# Designing a minibinder for flagellar protein FlgN

The surface to be covered on FlgN, a flagellar protein from Cohnella, is mostly helical and mixes hydrophobic, polar and charged side chains. The binder is a three-helix protein of 70 residues. All structures and effects described here come from computation, not from experiment.

Target sequence: MTVQCILDTLQQQSDIYDQLLVIEKEKTETLIHNQIDQLNAIVQKERKLTRQAEELEQRRIQETASYMKSVGFQGPMTQIDQLIRAVSDPNFKQSFLKIKQKLSESLHQLKRINEMNQQLARQAIDFTEFSIGLMIEDPNEGFVYQHPINQNNGRGRNGLFDSRI

Starting binder: PSDYSLELIYAILRALIKLGWIEPDEEVEEVEEEIEEMRENGTDSDVKKLILLVKVKRLIKKRLKKRRKR

In silico complex, binder last:
């Protein structure tokens, strides 16, 4: 009973990680193809799934500690490897080994894709800032902007910035 | 580095409206509200900053196309 509850929780975590992988891949495609309209929805789904994953991890930790205490271990025994060593039923032990491998692979992929997406977002910010700068400084448009922080000199025909450095 | 602050983005948007380059419509109001929400939360997520910058770029581009047709 308690061991099956832990296995069920781990499977739910794996399902959430699989969904997060799909979302992170969608984020990558959105960032590469500059489809920013979709990005808000993707971020909201990511936030929901991340919260669910955190709740499941806390449940797994509690279930693992409760089981390890029930079979005679002292202290906070919450690691999967400790659980696998303690479980005597070969069918459960095999199931835990399989789900541990799946979770490890999923988390590794999530880390790689998340790091790449952070890099892509920064690059897209830099490109967008550069594009805005070109639009504002285009002399054919005659755009004039007085900087709100500094003193008023409302005769700027040279663009938005006093300095080009 | 090319780090546009929320204050600078807001100042650009207000200047474009004041000069008549952008018409203050519902889309512009939504962008202004989003900027204020981000300022209050203190969150400066790169993804949310990107979304905001692209919206501002689109408003500028939309106005530039309108001026060229005249």
């Amino acid at each position: 009973m308690t061991v099956q509850c832990i296995l069920d929780t781990l499977q739910q975590q794996s399902d959430i990680y699989d969904q997060l992988l799909v979302i992170e891949k969608e984020k990558t495609e959105t960032l590469i193809h500059n489809q920013i309209d979709q990005l808000n929805a993707i971020v909201q789904k990511e936030r929901k799934l991340t919260r669910q994953a955190e709740e499941l991890e806390q449940r797994r930790i509690q279930e693992t500690a409760s089981y390890m205490k029930s079979v005679g271990f002292q202290g906070p025994m919450t690691q999967i490897d400790q659980l696998i060593r303690a479980v005597s039923d070969p069918n459960f032990k095999q199931s835990f080994l399989k789900i541990k491998q799946k979770l490890s692979e999923s988390l590794h992929q999530l880390k790689r894709i998340n790091e790449m997406n952070q890099q892509l977002a920064r690059q897209a910010i830099d490109f967008t800032e550069f594009s805005i700068g070109l639009m504002i400084e285009d002399p054919n448009e005659g755009f004039v902007y007085q900087h709100p922080i500094n003193q008023n000199n409302g005769r700027g025909r040279n663009g938005l910035f006093d300095s080009r450095i | 580095p090319s780090d546009y602050s929320l204050e600078l983005i807001y100042a650009i948007l207000r200047a474009l409206i004041k000069l008549g380059w952008i018409e203050p419509d519902e889309e512009v109001e939504e962008v202004e509200e989003e900027i204020e929400e981000m300022r209050e939360n203190g969150t400066d997520s790169d993804v949310k900053k990107l979304i905001l910058l692209v919206k501002v770029k689109r408003l500028i581009k939309k106005r530039l196309k309108k001026r060229r047709k005249r």

Every substitution is made in the binder. Each trial builds on, and is compared with, the working design, meaning the best so far.

## Trial 1

The starting binder has no reliable placement on the target. What happens when helix 3 gains two acids, through L53D and R67E?

Prediction: Computed binding goes down. The variant cannot be placed reliably either, so no contacts explain the drop.

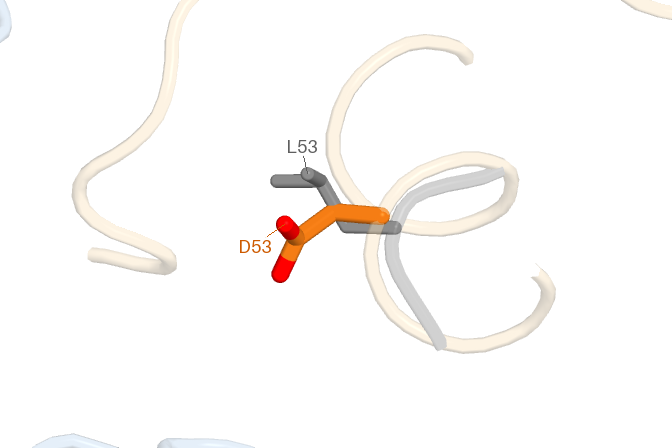
L53D, with the old binder overlaid on the new pose, the old side chain gray and the new orange; target residues, otherwise blue, are too distant to draw. These views use one predicted model apiece and draw its polar contacts as dashes; some don't hold up in repeat predictions, and the text doesn't count them.

## Trial 2

L50Q and L64A replace two helix 3 leucines whose partners are unknown. How does a less hydrophobic helix fare?

Prediction: The effect is negative. Losing nonpolar surface may matter, but the pose is too uncertain to tell.

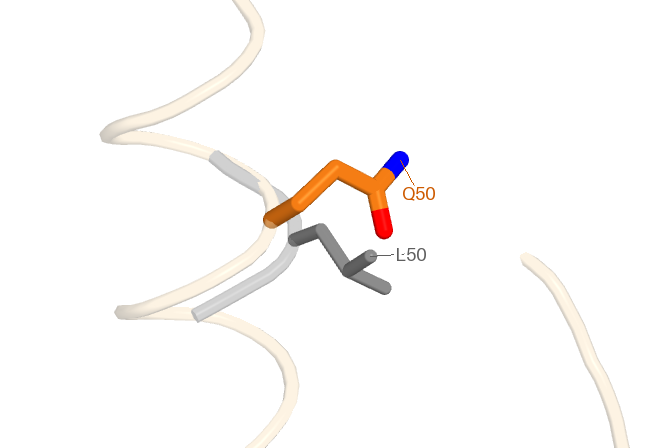
L50Q, with the old binder overlaid on the new pose and no target residue nearby.

## Trial 3

A11V enlarges a helix 1 side chain, and K49R keeps a positive charge on helix 3. Neither position has known contacts. Does anything change?

Prediction: Computed binding holds about level, and the pose stays unresolved. The starting binder remains the working design.

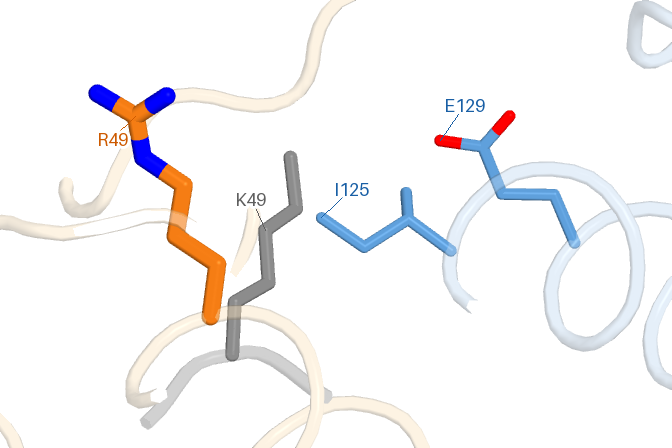
K49R with target I125 and E129.

## Trial 4

Binder T43 lies in a loop, with no established partner. What does an aromatic ring do here, through T43Y?

Prediction: Computed binding goes up, and T43Y joins the working design. The binder now has a credible pose, with Y43 against target R47. Tyrosine probably offers arginine a broad face that threonine cannot.

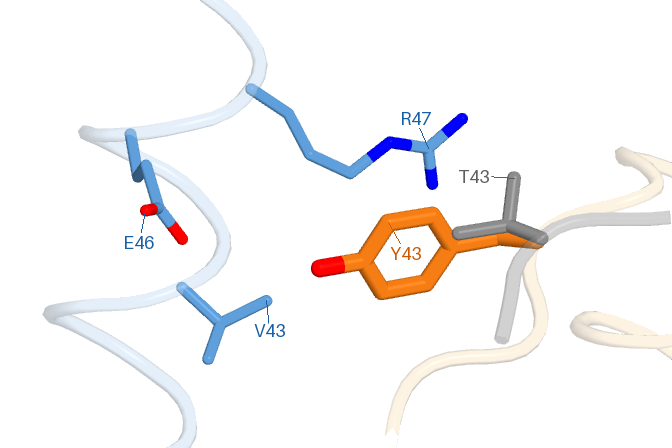
T43Y with target V43, E46 and R47, the old binder overlaid on the new pose.

## Trial 5

On helix 2, binder E34 grazes target N40, while I51 on helix 3 rests against target L39 and N40. What follows from E34N and I51L?

Prediction: The effect is strongly negative, and the pose becomes uncertain. Leucine's different branching may spoil the fit, though E34N could contribute.

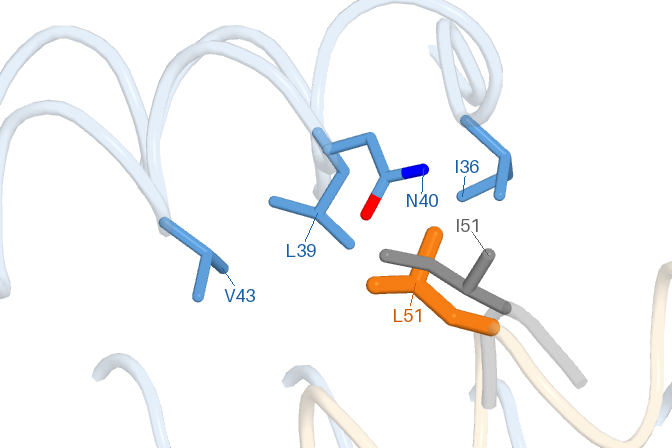
I51L with target I36, L39, N40 and V43.

## Trial 6

Binder Y43 lies against target R47, and binder L53 against target I125 and T128. How do two glutamates, Y43E and L53E, compare?

Prediction: Computed binding goes down sharply, leaving no dependable pose. Glutamate could pair with arginine, but losing the ring or putting a charge beside isoleucine probably costs more.

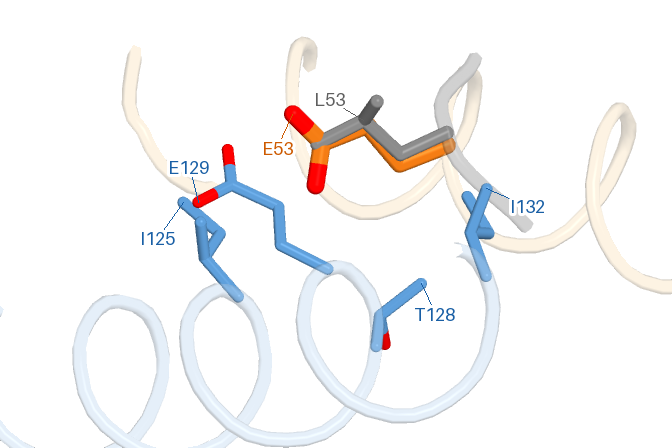
L53E with target I125, T128, E129 and I132.

## Trial 7

Binder L16 on helix 1 touches target I136, and binder L50 meets target I36, A124 and I125. What comes of L16A and L50I, both still nonpolar?

Prediction: A large negative effect follows, with no clear placement. Alanine may be too short, or isoleucine the wrong shape.

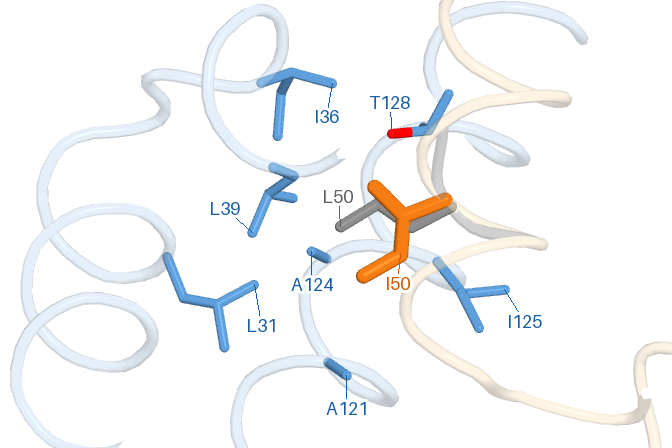
L50I amid target residues including I36, A124 and I125.

## Trial 8

E34H alters the light contact with target N40, and L50Y enlarges the residue against target I36, A124 and I125. What do the two rings do?

Prediction: Computed binding goes down, and the pose is uncertain. Tyrosine may crowd its neighbours, but the histidine's share is unknown.

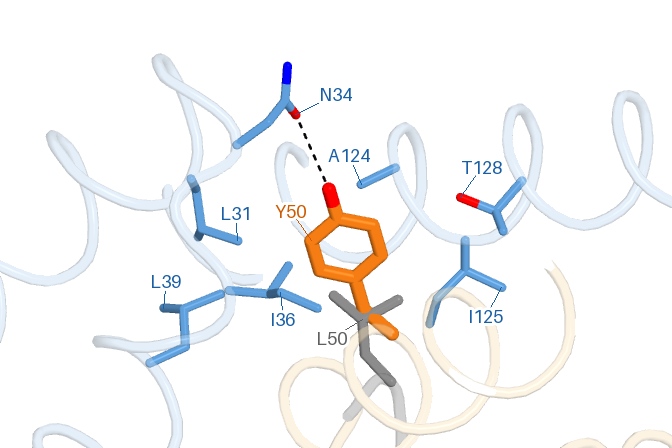
L50Y amid target residues including L31, I36 and I125.

## Trial 9

Binder loop residue S2 brushes target R122, while R58 on helix 3 forms a salt bridge with target D37. Where do S2D and R58Y lead?

Prediction: The effect is negative, with no trustworthy pose. Tyrosine cannot keep the salt bridge, and the added acid apparently does not compensate.

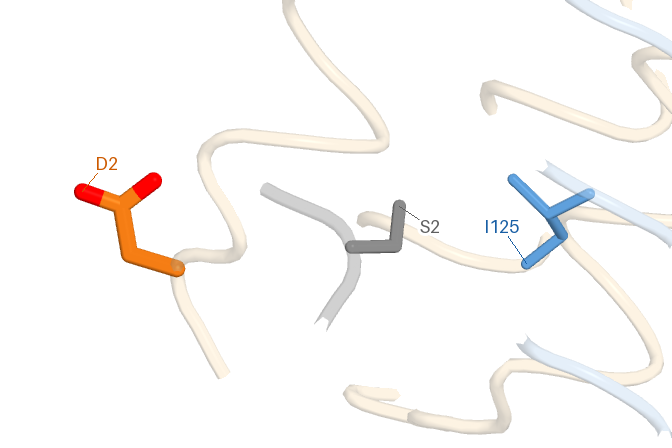
S2D with target I125, the variant overlaid on the earlier pose.

## Trial 10

Binder L16 touches target I136, while binder K48 hydrogen-bonds to target N40 and leans on target V43. What about L16K with K48R?

Prediction: Computed binding goes down, and the placement becomes unclear. Lysine, like alanine, may be a poor partner for isoleucine, or arginine may disturb the hydrogen bond.

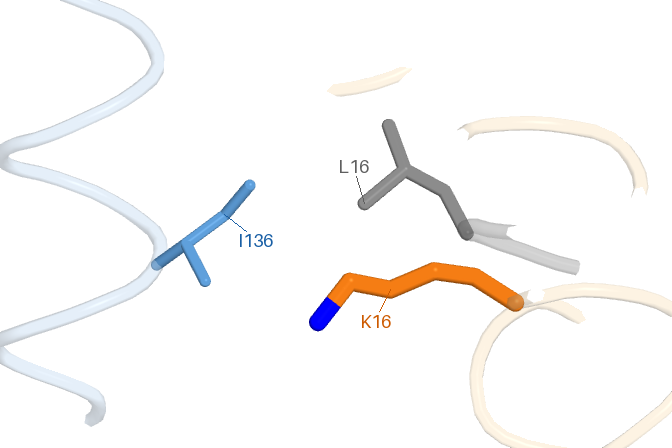
L16K with target I136, the variant overlaid on the earlier pose.

## Trial 11

Binder loop residue W21 touches target I136. On helix 3, D46 forms a salt bridge with target R122 and contacts target I125. How do W21H and D46L fare?

Prediction: The effect is positive, and both enter the working design. The pose shifts, with H21 still touching target I136 and L46 lying across target Q118, A121, R122 and I125. Broader packing plausibly outweighs the lost salt bridge, although neither substitution is tested alone.

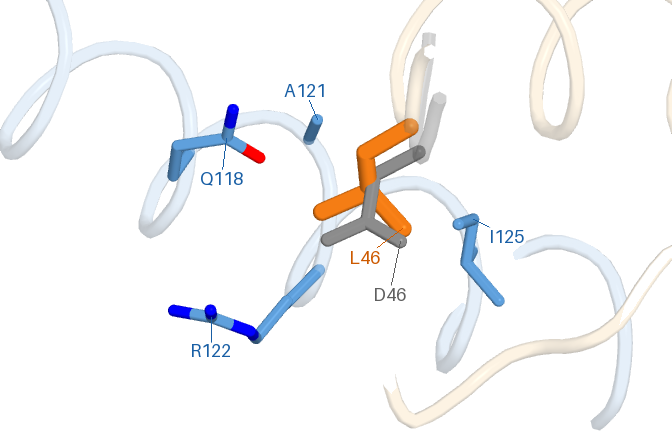
D46L with target Q118, A121, R122 and I125.

## Trial 12

Binder L50 still sits among target I36, A124 and I125. What does L50Y do by itself?

Prediction: Computed binding goes down steeply. Yet tyrosine keeps those partners, reaches target L31 and L39, and hydrogen-bonds to target N34. The contacts alone do not explain the loss, but the site may suit leucine's size and shape, consistent with the glutamine and isoleucine trials.

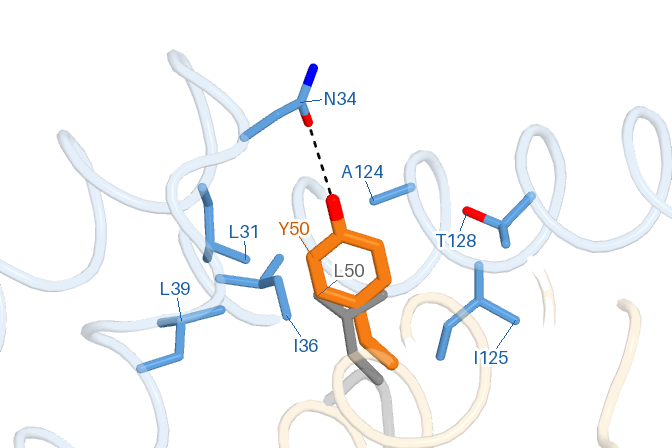
L50Y with target L31, N34, I36, L39, A124, I125 and T128.

## Trial 13

On helix 3, binder V47 touches target K27, L39 and V43, and binder I60 touches target I132 and M135. What happens when V47S and I60V shrink both?

Prediction: Computed binding goes up greatly, and the working design takes both. S47 hydrogen-bonds to target K27 and still touches target L39, while V60 keeps only target M135. Binder Y43 loses a contact with target V43. Giving the lysine a polar partner may explain the gain, but V60 could also ease the fit.

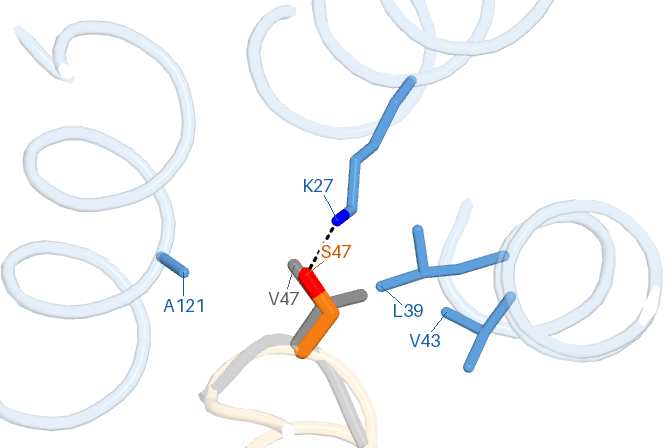
V47S with target K27, L39, V43 and A121.

## Trial 14

Binder K61 on helix 3 rests on target M135. How does the aromatic substitution K61F compare?

Prediction: The effect is strongly negative. F61 still touches target M135 and binder Y43 regains target V43, but binder R68 loses its hydrogen bond to target N140. The rigid ring may unseat the end of the helix.

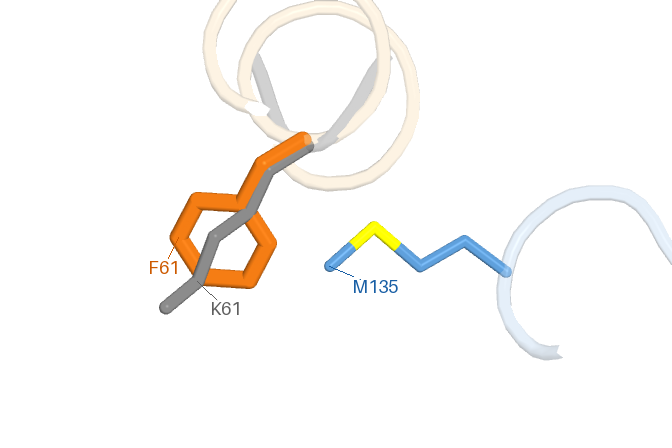
K61F with target M135, the old binder overlaid on the new pose.

## Trial 15

Binder loop residue D3 meets target R122 through a salt bridge and a backbone hydrogen bond. What does D3V bring?

Prediction: Computed binding goes far down. V3 finds no lasting partner, binder L46 loses target A121, and binder R68 loses its hydrogen bond to target N140, although binder Y43 regains target V43. The charge pair probably steadies the wider interface.

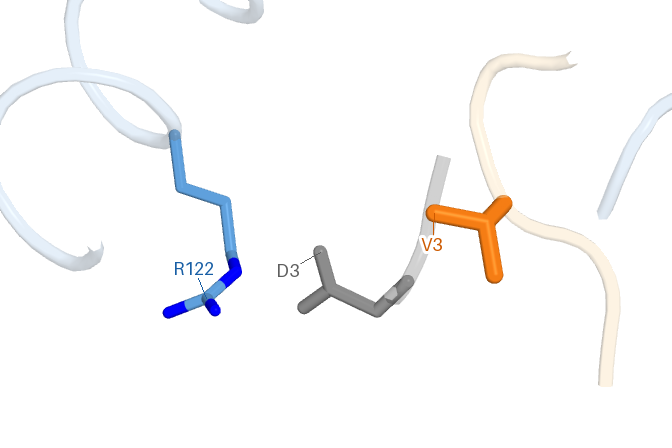
D3V with target R122.

## Trial 16

Binder S2 now has no stable contact, while V54 on helix 3 touches target I36. What results from S2N and V54T?

Prediction: The effect is large and negative. N2 stays free and T54 still touches target I36, but binder R68 no longer hydrogen-bonds to target N140. A hydroxyl against a hydrophobic partner is a plausible cause, though S2N cannot be excluded.

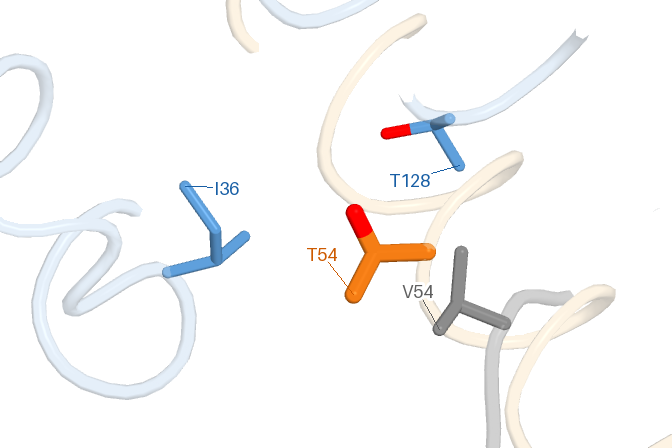
V54T with target I36 and T128.

## Trial 17

Binder M38 on helix 2 has no regular partner, whereas binder L46 covers target Q118, A121, R122 and I125. How do M38S and L46P play out?

Prediction: Computed binding goes down heavily. Neither new residue holds a contact, and the pose shifts. Binder Y4, K48 and R68 lose hydrogen bonds to target E129, N40 and N140, respectively. Proline's short reach and constrained backbone are likely causes, though M38S may contribute.

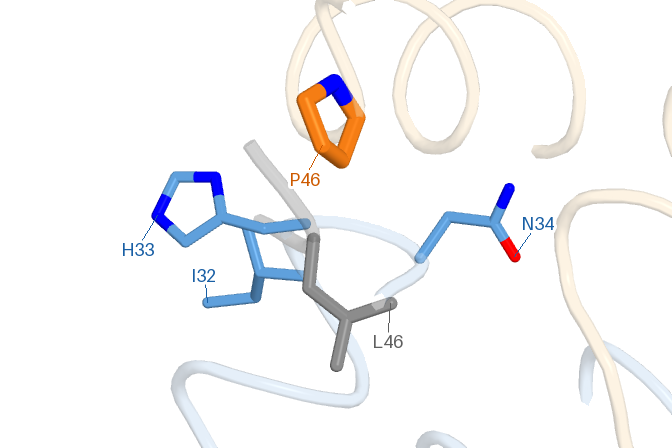
L46P with target I32, H33 and N34, the old binder overlaid on the new pose.

## Trial 18

The binder's first residue, P1, makes no persistent target contact. What does P1S do?

Prediction: The effect is roughly neutral, probably because serine also stays unengaged. The working design is unchanged.

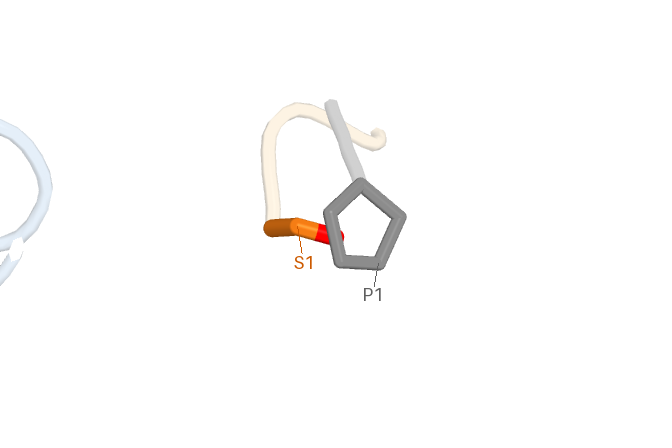
P1S, with no target residue close enough to draw.

## What this target wants

The best design carries W21H, T43Y, D46L, V47S and I60V. Its computed binding is far above the start's, and its interface is modelled with confidence.

Final binder: PSDYSLELIYAILRALIKLGHIEPDEEVEEVEEEIEEMRENGYDSLSKKLILLVKVKRLVKKRLKKRRKR

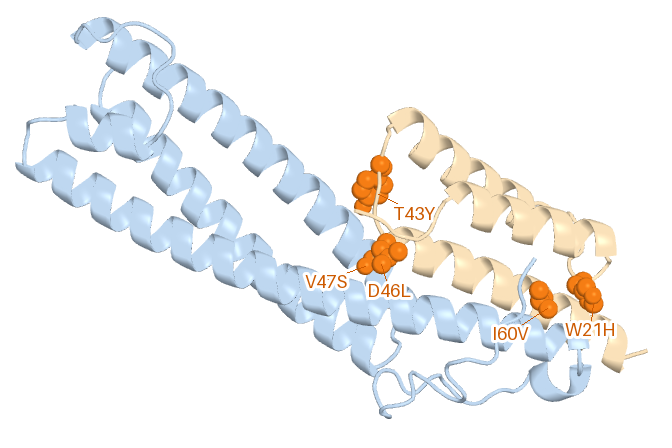
The final complex, with the target pale blue, the binder pale orange and side chains that differ from the start as orange spheres.

The predictions favor a hydrophobic face on binder helix 3. Its L46, L50 and L53 cover the target stretch from Q118 to I132, while binder L50, I51 and V54 meet the patch around target I36, L39 and V43. Binder V60, K61 and L64 gather at target M135, and binder L16 and H21 touch target I136.

Around this core, they favor matched partners: an acid at binder position 3 for target R122, an aromatic ring at 43 for target R47, a small hydrogen-bonding side chain at 47 for target K27, and a positive charge at 58 for target D37. Binder Y4, K48 and R68 add hydrogen bonds.

Single substitutions argue most clearly against tyrosine at binder position 50, phenylalanine at 61 and removal of the acid at 3. Paired substitutions, less decisively, discourage proline at 46, altered branching at 50 or 51, and polar or charged residues at 16, 53 and 54. Shape and chemical fit appear to count for more in predicted binding than extra contacts do.